Side-chain replacements in a nanobody designed against a Mesorhizobium AraC family regulator

A loop glutamate, set beside a leucine, was the most distinctive residue of the site addressed on this target, an AraC family transcriptional regulator from Mesorhizobium (possibly a single domain of it). All structures and outcomes below were computed rather than measured, and real binding may differ.

Target sequence: MRGFLTSGEDDDQETVQRWEPVEDLPQAACQVWRLRSDNQFELTVEGNFFIGTSERTLKIDFHRVLAISAHDDMLGLAHVRDGGSIPLIDPGTQVTYRWPILRVENSHWLRSIPGPTDDCSHFLLLSLECTVEVIAREAIAAWI

Starting nanobody: EVQLVESGGGLVQAGGSLRLSCVASGITLENNLTAWYRQPPGNERDWVATIYKTKTRYADSVKGRFTVSRDNAKNTLYLQMNSLEPEDTATYYCWDYRWEIWGQGTLVTVSS

Here is the predicted structure of the unmutated complex.
């Protein structure tokens, strides 16, 4: 039901951290994440990034995927996490969407998955069109 | 090169309606995330509504009273404001999330 942080204080509170899976990741908005899967343990996502007047596509290959959640919520996740949970780009602005590739620490969702999850990460991917969350053991990104 | 120009503001009595326009040049509104913000006198800018393609979202304070829409042929964003209240008095701005630009603003004054 909920895939977001609550506002309550807790020693196990979820936190969201920037994830930099490629060198020199520009601060840019992602328009949309497109999802493709050939089997239930693999997920490829491709994100269109606005970089100045150009667009570039980042491909992220997730391996040994345990869970996927996609929401048609272009500002909802950012709205819920506005208030310090998602890192601001500039303290003088309300811009969070230009680092759309994130990790969730102390993830309640990850903890709710039965079985061994010690080597898993909870990835959070924002975009103008949707929000995608992935629990997987490996993620490899490259510009294409 | 990218420019947003708001118009349509003015004085209106409480309970009245007003339609604001935001004409864009140098960008195509259909493909960009664009929003209306407002700045009440002496306050910070507050988010009002956002549109991207066919999707819209509204601040709770304006849901059911305001409607954001777009005319792709005119490259123009609209904000239809109904059932206006004195608390809606503000300068209204367009905002483009990709280029991070504001228009000059258009003043709406709602008298009681």
């Amino acid at each position: 039901m909920r895939g977001f942080l609550t506002s309550g204080e807790d020693d196990d509170q979820e936190t969201v951290q920037r994830w930099e899976p490629v060198e020199d990741l520009p601060q840019a908005a992602c328009q949309v994440w497109r999802l493709r899967s050939d089997n239930q343990f693999e997920l490829t996502v491709e994100g269109n990034f606005f970089i100045g007047t150009s667009e570039r596509t980042l491909k992220i290959d997730f391996h040994r995927v345990l869970a996927i959640s996609a929401h048609d919520d272009m500002l909802g996740l950012a709205h819920v996490r506005d208030g310090g949970s998602i890192p601001l780009i500039d303290p003088g602005t309300q811009v969070t969407y230009r680092w759309p590739i994130l990790r969730v620490e102390n993830s309640h969702w990850l903890r709710s998955i039965p079985g061994p999850t010690d080597d898993c990460s909870h990835f959070l991917l924002l975009s103008l069109e949707c929000t995608v969350e992935v629990i997987a053991r490996e993620a490899i990104a490259a510009w294409i | 090169e990218v420019q947003l120009v708001e118009s349509g503001g003015g004085l209106v009595q409480a309970g009245g309606s007003l339609r604001l326009s935001c004409v864009a040049s140098g960008i195509t509104l259909e493909n960009n995330l664009t929003a209306w913000y407002r700045q009440p006198p002496g306050n910070e800018r507050d988010w009002v509504a956002t549109i991207y393609k066919t999707k819209t979202r509204y601040a709770d304070s304006v849901k059911g009273r305001f409607t954001v829409s777009r005319d792709n042929a005119k490259n123009t964003l609209y904000l239809q404001m109904n059932s206006l209240e004195p608390e809606d008095t503000a300068t209204y701005y367009c905002w483009d999330y990709r280029w991070e630009i504001w228009g000059q603003g258009t003043l709406v004054t709602v008298s009681s």

Numbering is sequential along each chain and follows no antibody scheme. In the starting model, binder Tyr52, Lys53 and Lys55 of CDR2 gathered around that glutamate, target Glu129, while binder Leu33 lay against target Leu75 and Leu128. CDR3 met target Phe50, Thr53, Tyr97 and Arg98. Each step made replacements in the current lead, the best binder up to that point.

Step 1. Lys55→Gly/Arg57→Leu/Arg98→Asn was predicted to hold the target more weakly than the starting design did. Binder Lys55 had formed a salt bridge with target Asp72, binder Arg57 had rested on target Met74 and Leu75, and binder Arg98 on target Phe50. The variant could not be placed reliably, perhaps because shorter side chains no longer reached these partners, but no single replacement could be blamed.

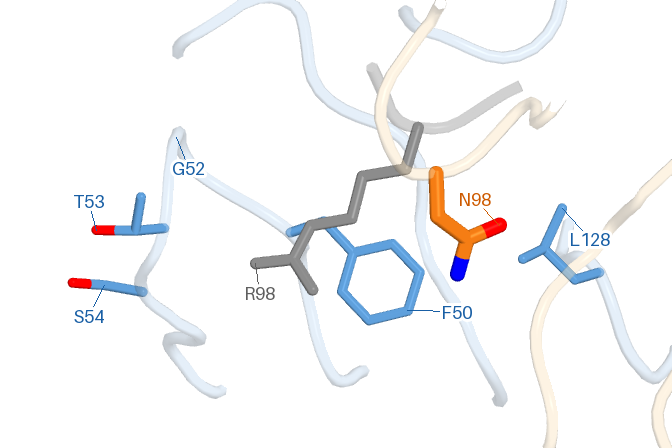
Arg98→Asn, overlaid on the earlier pose, with the old side chain gray, the new one orange and target residues, including Phe50, Gly52 and Thr53, blue. In every panel, a dashed line is a polar contact in that particular model; some don't hold up in repeat predictions, and the text doesn't count them.

Step 2. The predicted effect of Tyr97→Glu on binding was a large improvement. The binder's tyrosine had simply leaned on target Tyr97; glutamate kept that contact and added a hydrogen bond to the backbone of target Ala29, suggesting that this spot suited a strong acceptor. The pose shifted, pairing binder Asp46 with target Arg81 and the backbone of binder Arg98 with that of target Gly52, while binder Glu100 lost its salt bridge to target Arg98. This variant became the current lead.

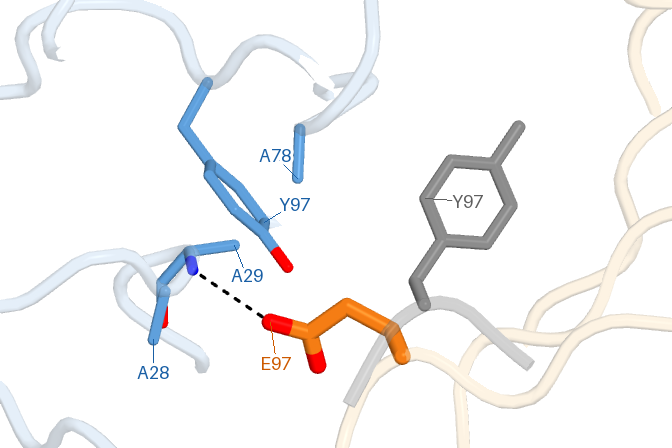
Tyr97→Glu beside target Ala28, Ala29, Ala78 and Tyr97.

Step 3. Against the current lead, Leu33→Ile/Arg98→Ile was computed to bind far more weakly. Binder Leu33 had touched target Leu128, and binder Arg98 had lain along target Phe50 while hydrogen bonding to target Gly52. No dependable pose emerged. Isoleucine branches close to the backbone and may have fitted either position poorly.

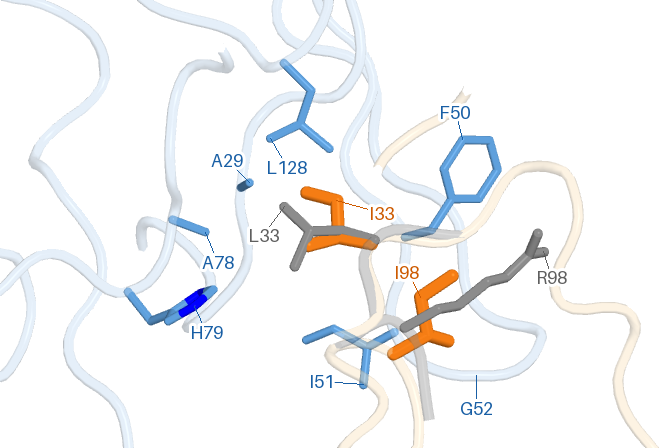
Leu33→Ile/Arg98→Ile, overlaid on the earlier pose, near target Phe50, Gly52 and Leu128.

Step 4. The computed verdict on Tyr52→Asn/Arg57→Tyr was greatly reduced binding. Binder Tyr52 had hydrogen bonded to target Gln31 and Glu129 and nestled against target Leu75 and Leu128, while binder Arg57 had bonded to the backbone of target Met74. The variant's placement was uncertain. Asparagine plausibly lacked the ring's reach and surface, although its effect was not isolated.

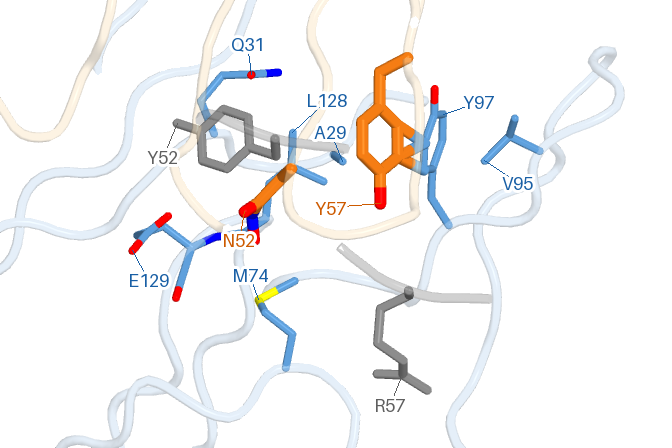
Tyr52→Asn/Arg57→Tyr with target Gln31, Met74, Leu128 and Glu129.

Step 5. With Thr50→Gly/Glu100→Gln, the target was expected to be held more tightly. Binder Glu100 had only grazed target Gln27 and Ile51, whereas glutamine hydrogen bonded to the backbone of target Gln27, possibly because an amide can donate a hydrogen bond and a carboxylate cannot. Glycine gave up the threonine's contact with target Leu77, and binder Glu97 gained a hydrogen bond to target Tyr97. Both replacements were carried forward, their separate contributions unknown.

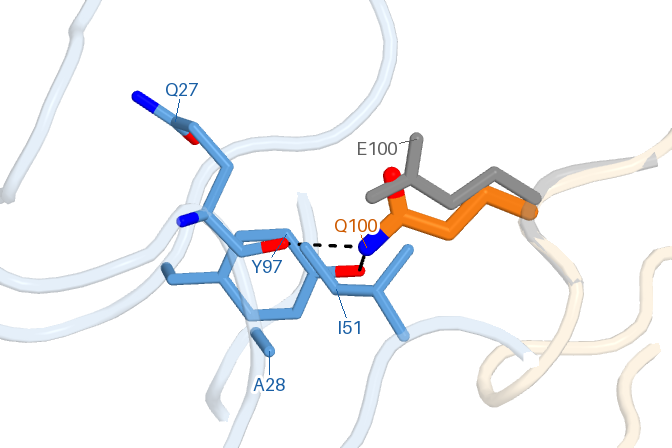
Glu100→Gln near target Gln27, Ala28, Ile51 and Tyr97.

Step 6. The modelled effect of Leu33→Phe/Arg98→Ser on binding, judged against the current lead, was a large reduction. Phenylalanine retained the leucine's contact with target Leu128 but not with Leu77. Serine preserved the backbone pairing with target Gly52 but lost the arginine's packing against target Phe50 and Gly52. Lost side-chain contact at either position could account for the result.

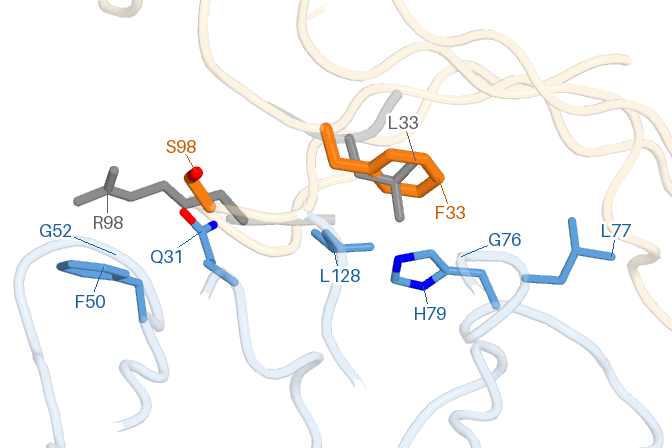
Leu33→Phe/Arg98→Ser among target Phe50, Gly52, Leu77 and Leu128.

Step 7. Compared with the current lead, Leu33→Asp was far weaker in predicted binding. The leucine had sat against target Leu77 and Leu128, and with aspartate the model found no convincing arrangement. This lone replacement suggested that the nonpolar patch needed a hydrocarbon partner and could not repay the cost of stripping water from a charge.

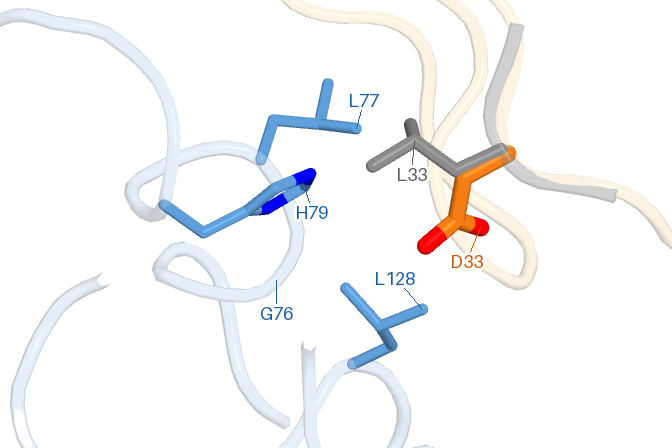
Leu33→Asp, overlaid on the earlier pose, beside target Gly76, Leu77, His79 and Leu128.

Step 8. For Thr28→Asp/Trp99→Phe/Gln100→Glu, the predicted verdict was reduced binding. Binder position 28 made no lasting contact in either form. The smaller ring at binder position 99 still met target Gly52 but no longer Thr53, and the glutamate traded the bond to the target Gln27 backbone for one to target Tyr97. Either loss may have mattered.

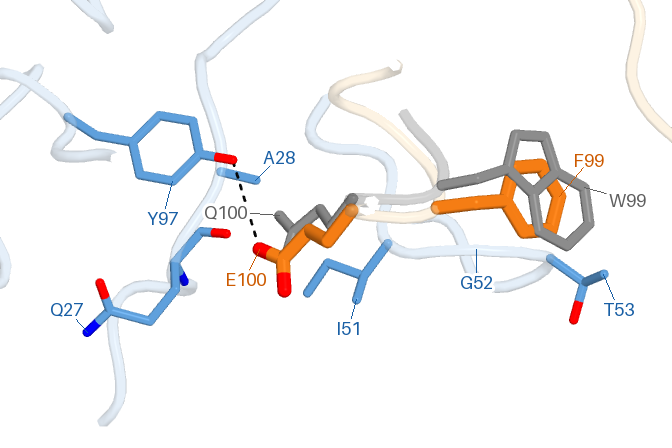
Trp99→Phe/Gln100→Glu with target Gln27, Gly52, Thr53 and Tyr97.

Step 9. A binder carrying Arg98→Met/Gln100→Ile was predicted to hold the target far more weakly. The pose changed: these positions left target Phe50, Gly52 and Gln27, with methionine settling on target Val95 and Tyr97, and isoleucine on target Leu88, Gln94 and Thr96. The new packing, even with new backbone hydrogen bonds, apparently did not make up for the original arrangement.

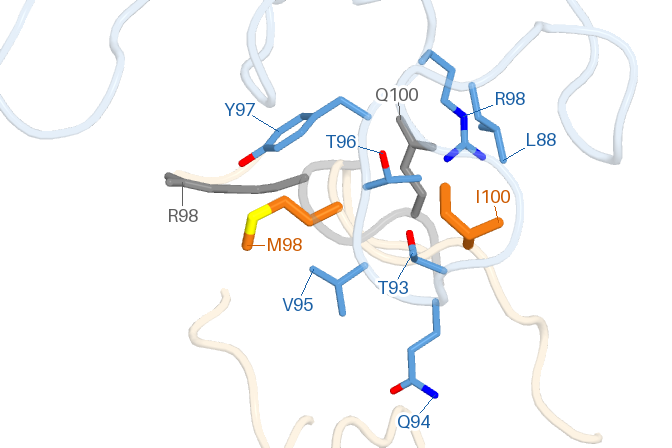
Arg98→Met/Gln100→Ile, with the old binder overlaid on the new pose, near target Gln94, Val95, Thr96 and Tyr97.

Step 10. The expected effect of Asn31→Phe/Tyr52→Arg/Lys53→Arg was a large reduction in binding. Binder Asn31 had only brushed target Gln31, but binder Tyr52 had hydrogen bonded to target Glu129, and binder Lys53 had formed a salt bridge with it. No trustworthy pose resulted, so extra positive charge near the glutamate did not appear sufficient.

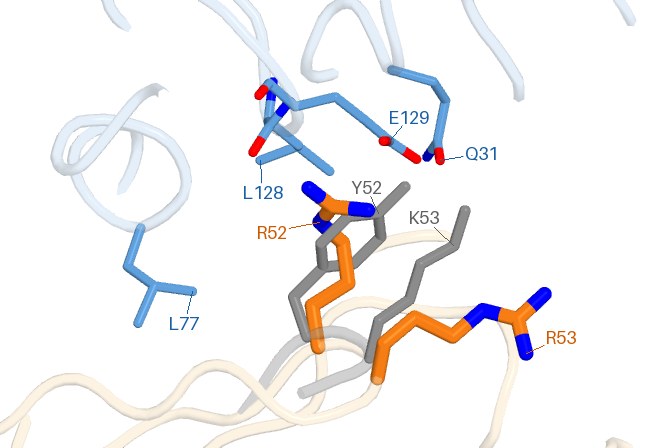
Tyr52→Arg/Lys53→Arg, overlaid on the earlier pose, beside target Gln31, Leu77, Leu128 and Glu129.

Step 11. Relative to the current lead, Tyr52→Arg/Lys53→His was modelled as a far weaker binder. Its position on the target was again unresolved. Arginine may have failed to reproduce the tyrosine's fit against target Leu128, and histidine, shorter than lysine and mostly neutral, would be a poorer salt-bridge partner for target Glu129.

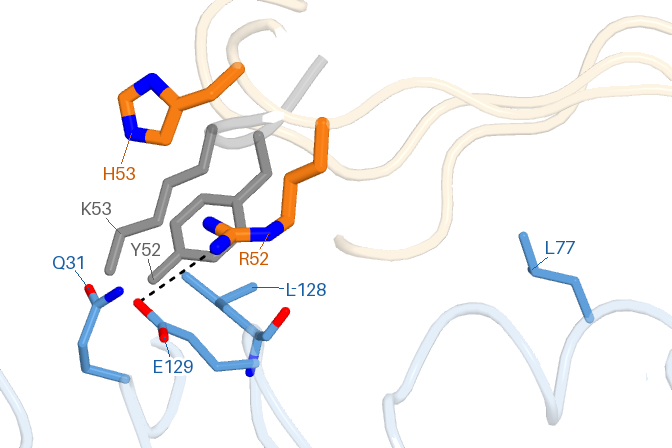
Tyr52→Arg/Lys53→His near target Gln31, Leu77, Leu128 and Glu129.

Step 12. The verdict on Tyr52→Thr was sharply reduced predicted binding. In an altered pose, threonine touched target Met74 and Leu128 and still hydrogen bonded to target Glu129, but the bond to target Gln31 was gone. This isolated binder position 52 and implied, consistently with the asparagine and arginine variants, that a long, rigid ring with a polar tip mattered there.

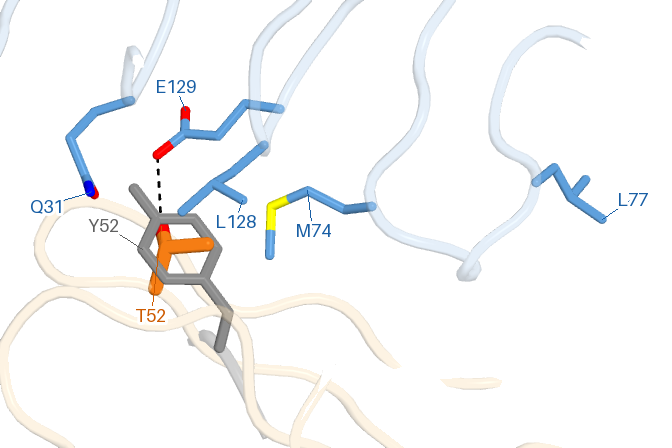
Tyr52→Thr among target Gln31, Met74, Leu128 and Glu129.

Step 13. With Glu97→Val, the target was expected to be held more weakly. Valine stayed in contact with target Tyr97 but formed no hydrogen bond to it or to the backbone of target Ala29. Since the original tyrosine had also offered only packing, the glutamate's advantage probably lay in its polar bonds.

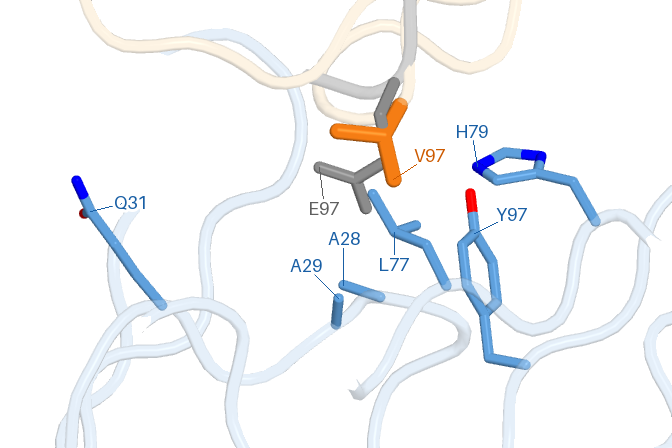
Glu97→Val beside target Ala28, Ala29 and Tyr97.

Step 14. The computed effect of Gly50→Thr/Arg57→Lys/Gln100→Lys on binding was an improvement. Binder Lys100 kept the bond to the target Gln27 backbone and added one to target Tyr97. Binder Lys57 rested on target Leu75, whereas the arginine had by then lacked a stable partner, and the restored threonine made no persistent contact. Either lysine may have supplied the gain, and the variant became the current lead.

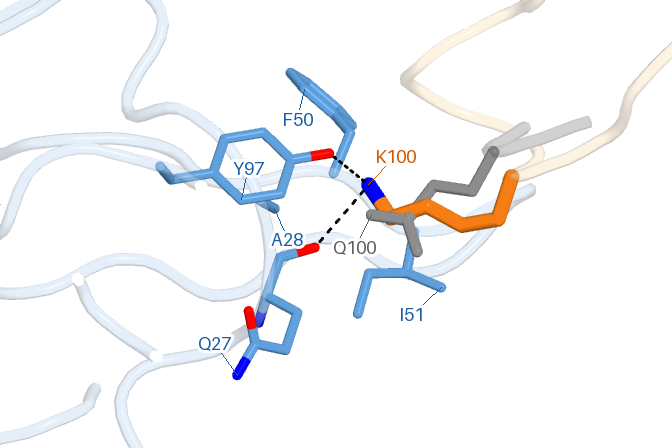
Gln100→Lys with target Gln27, Ala28, Ile51 and Tyr97.

Step 15. Against the current lead, Thr54→Arg was about equivalent in predicted binding. Neither side chain engaged the target steadily, which probably explained the tolerance. Binder Trp47 gained a contact with target His79 without evident benefit, and the replacement was not kept.

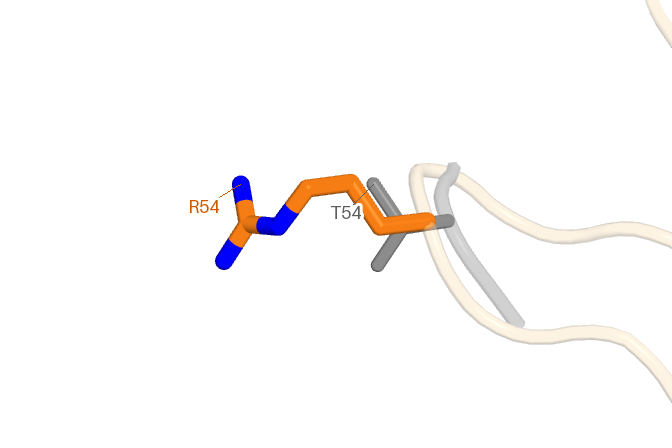
Thr54→Arg, with no target residue close enough to be drawn.

The best design overall came from step 14 and differed from the start by Arg57→Lys/Tyr97→Glu/Glu100→Lys. It was predicted to bind far better than the starting nanobody, with moderate confidence in the modelled interface.

Final nanobody: EVQLVESGGGLVQAGGSLRLSCVASGITLENNLTAWYRQPPGNERDWVATIYKTKTKYADSVKGRFTVSRDNAKNTLYLQMNSLEPEDTATYYCWDERWKIWGQGTLVTVSS

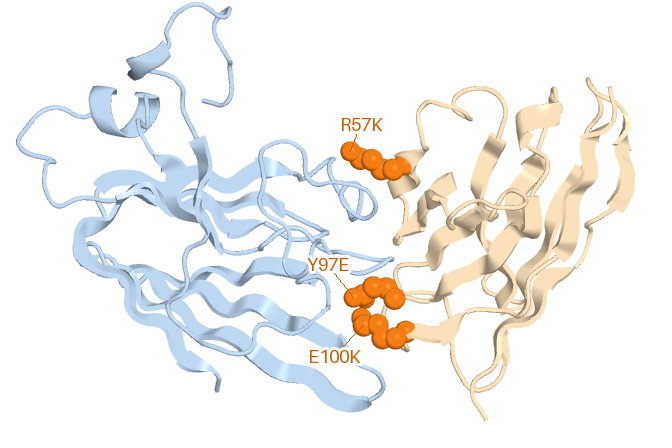
The final complex, with the target pale blue, the binder pale orange and the side chains that differ from the start shown as orange spheres.

Around target Leu128 and Glu129, the predictions favored a binder with leucine at 33 for nonpolar packing and tyrosine at 52 for both packing and hydrogen bonding. Binder lysines at 53 and 55 supplied salt bridges to target Glu129 and Asp72, although neither was tested alone. In CDR3, the clearest preference was for glutamate at 97, bonding to target Ala29 and Tyr97. Combined replacements gave less direct support for binder Arg98 and Trp99 along target Phe50 to Thr53, and for a long hydrogen-bond donor such as lysine at 100, reaching the target Gln27 backbone. The predictions disfavored a binder with an acid at 33, any of the tested substitutes for tyrosine at 52, or a side chain that only packed at 97, and every variant that gave up binder Arg98 also fared worse.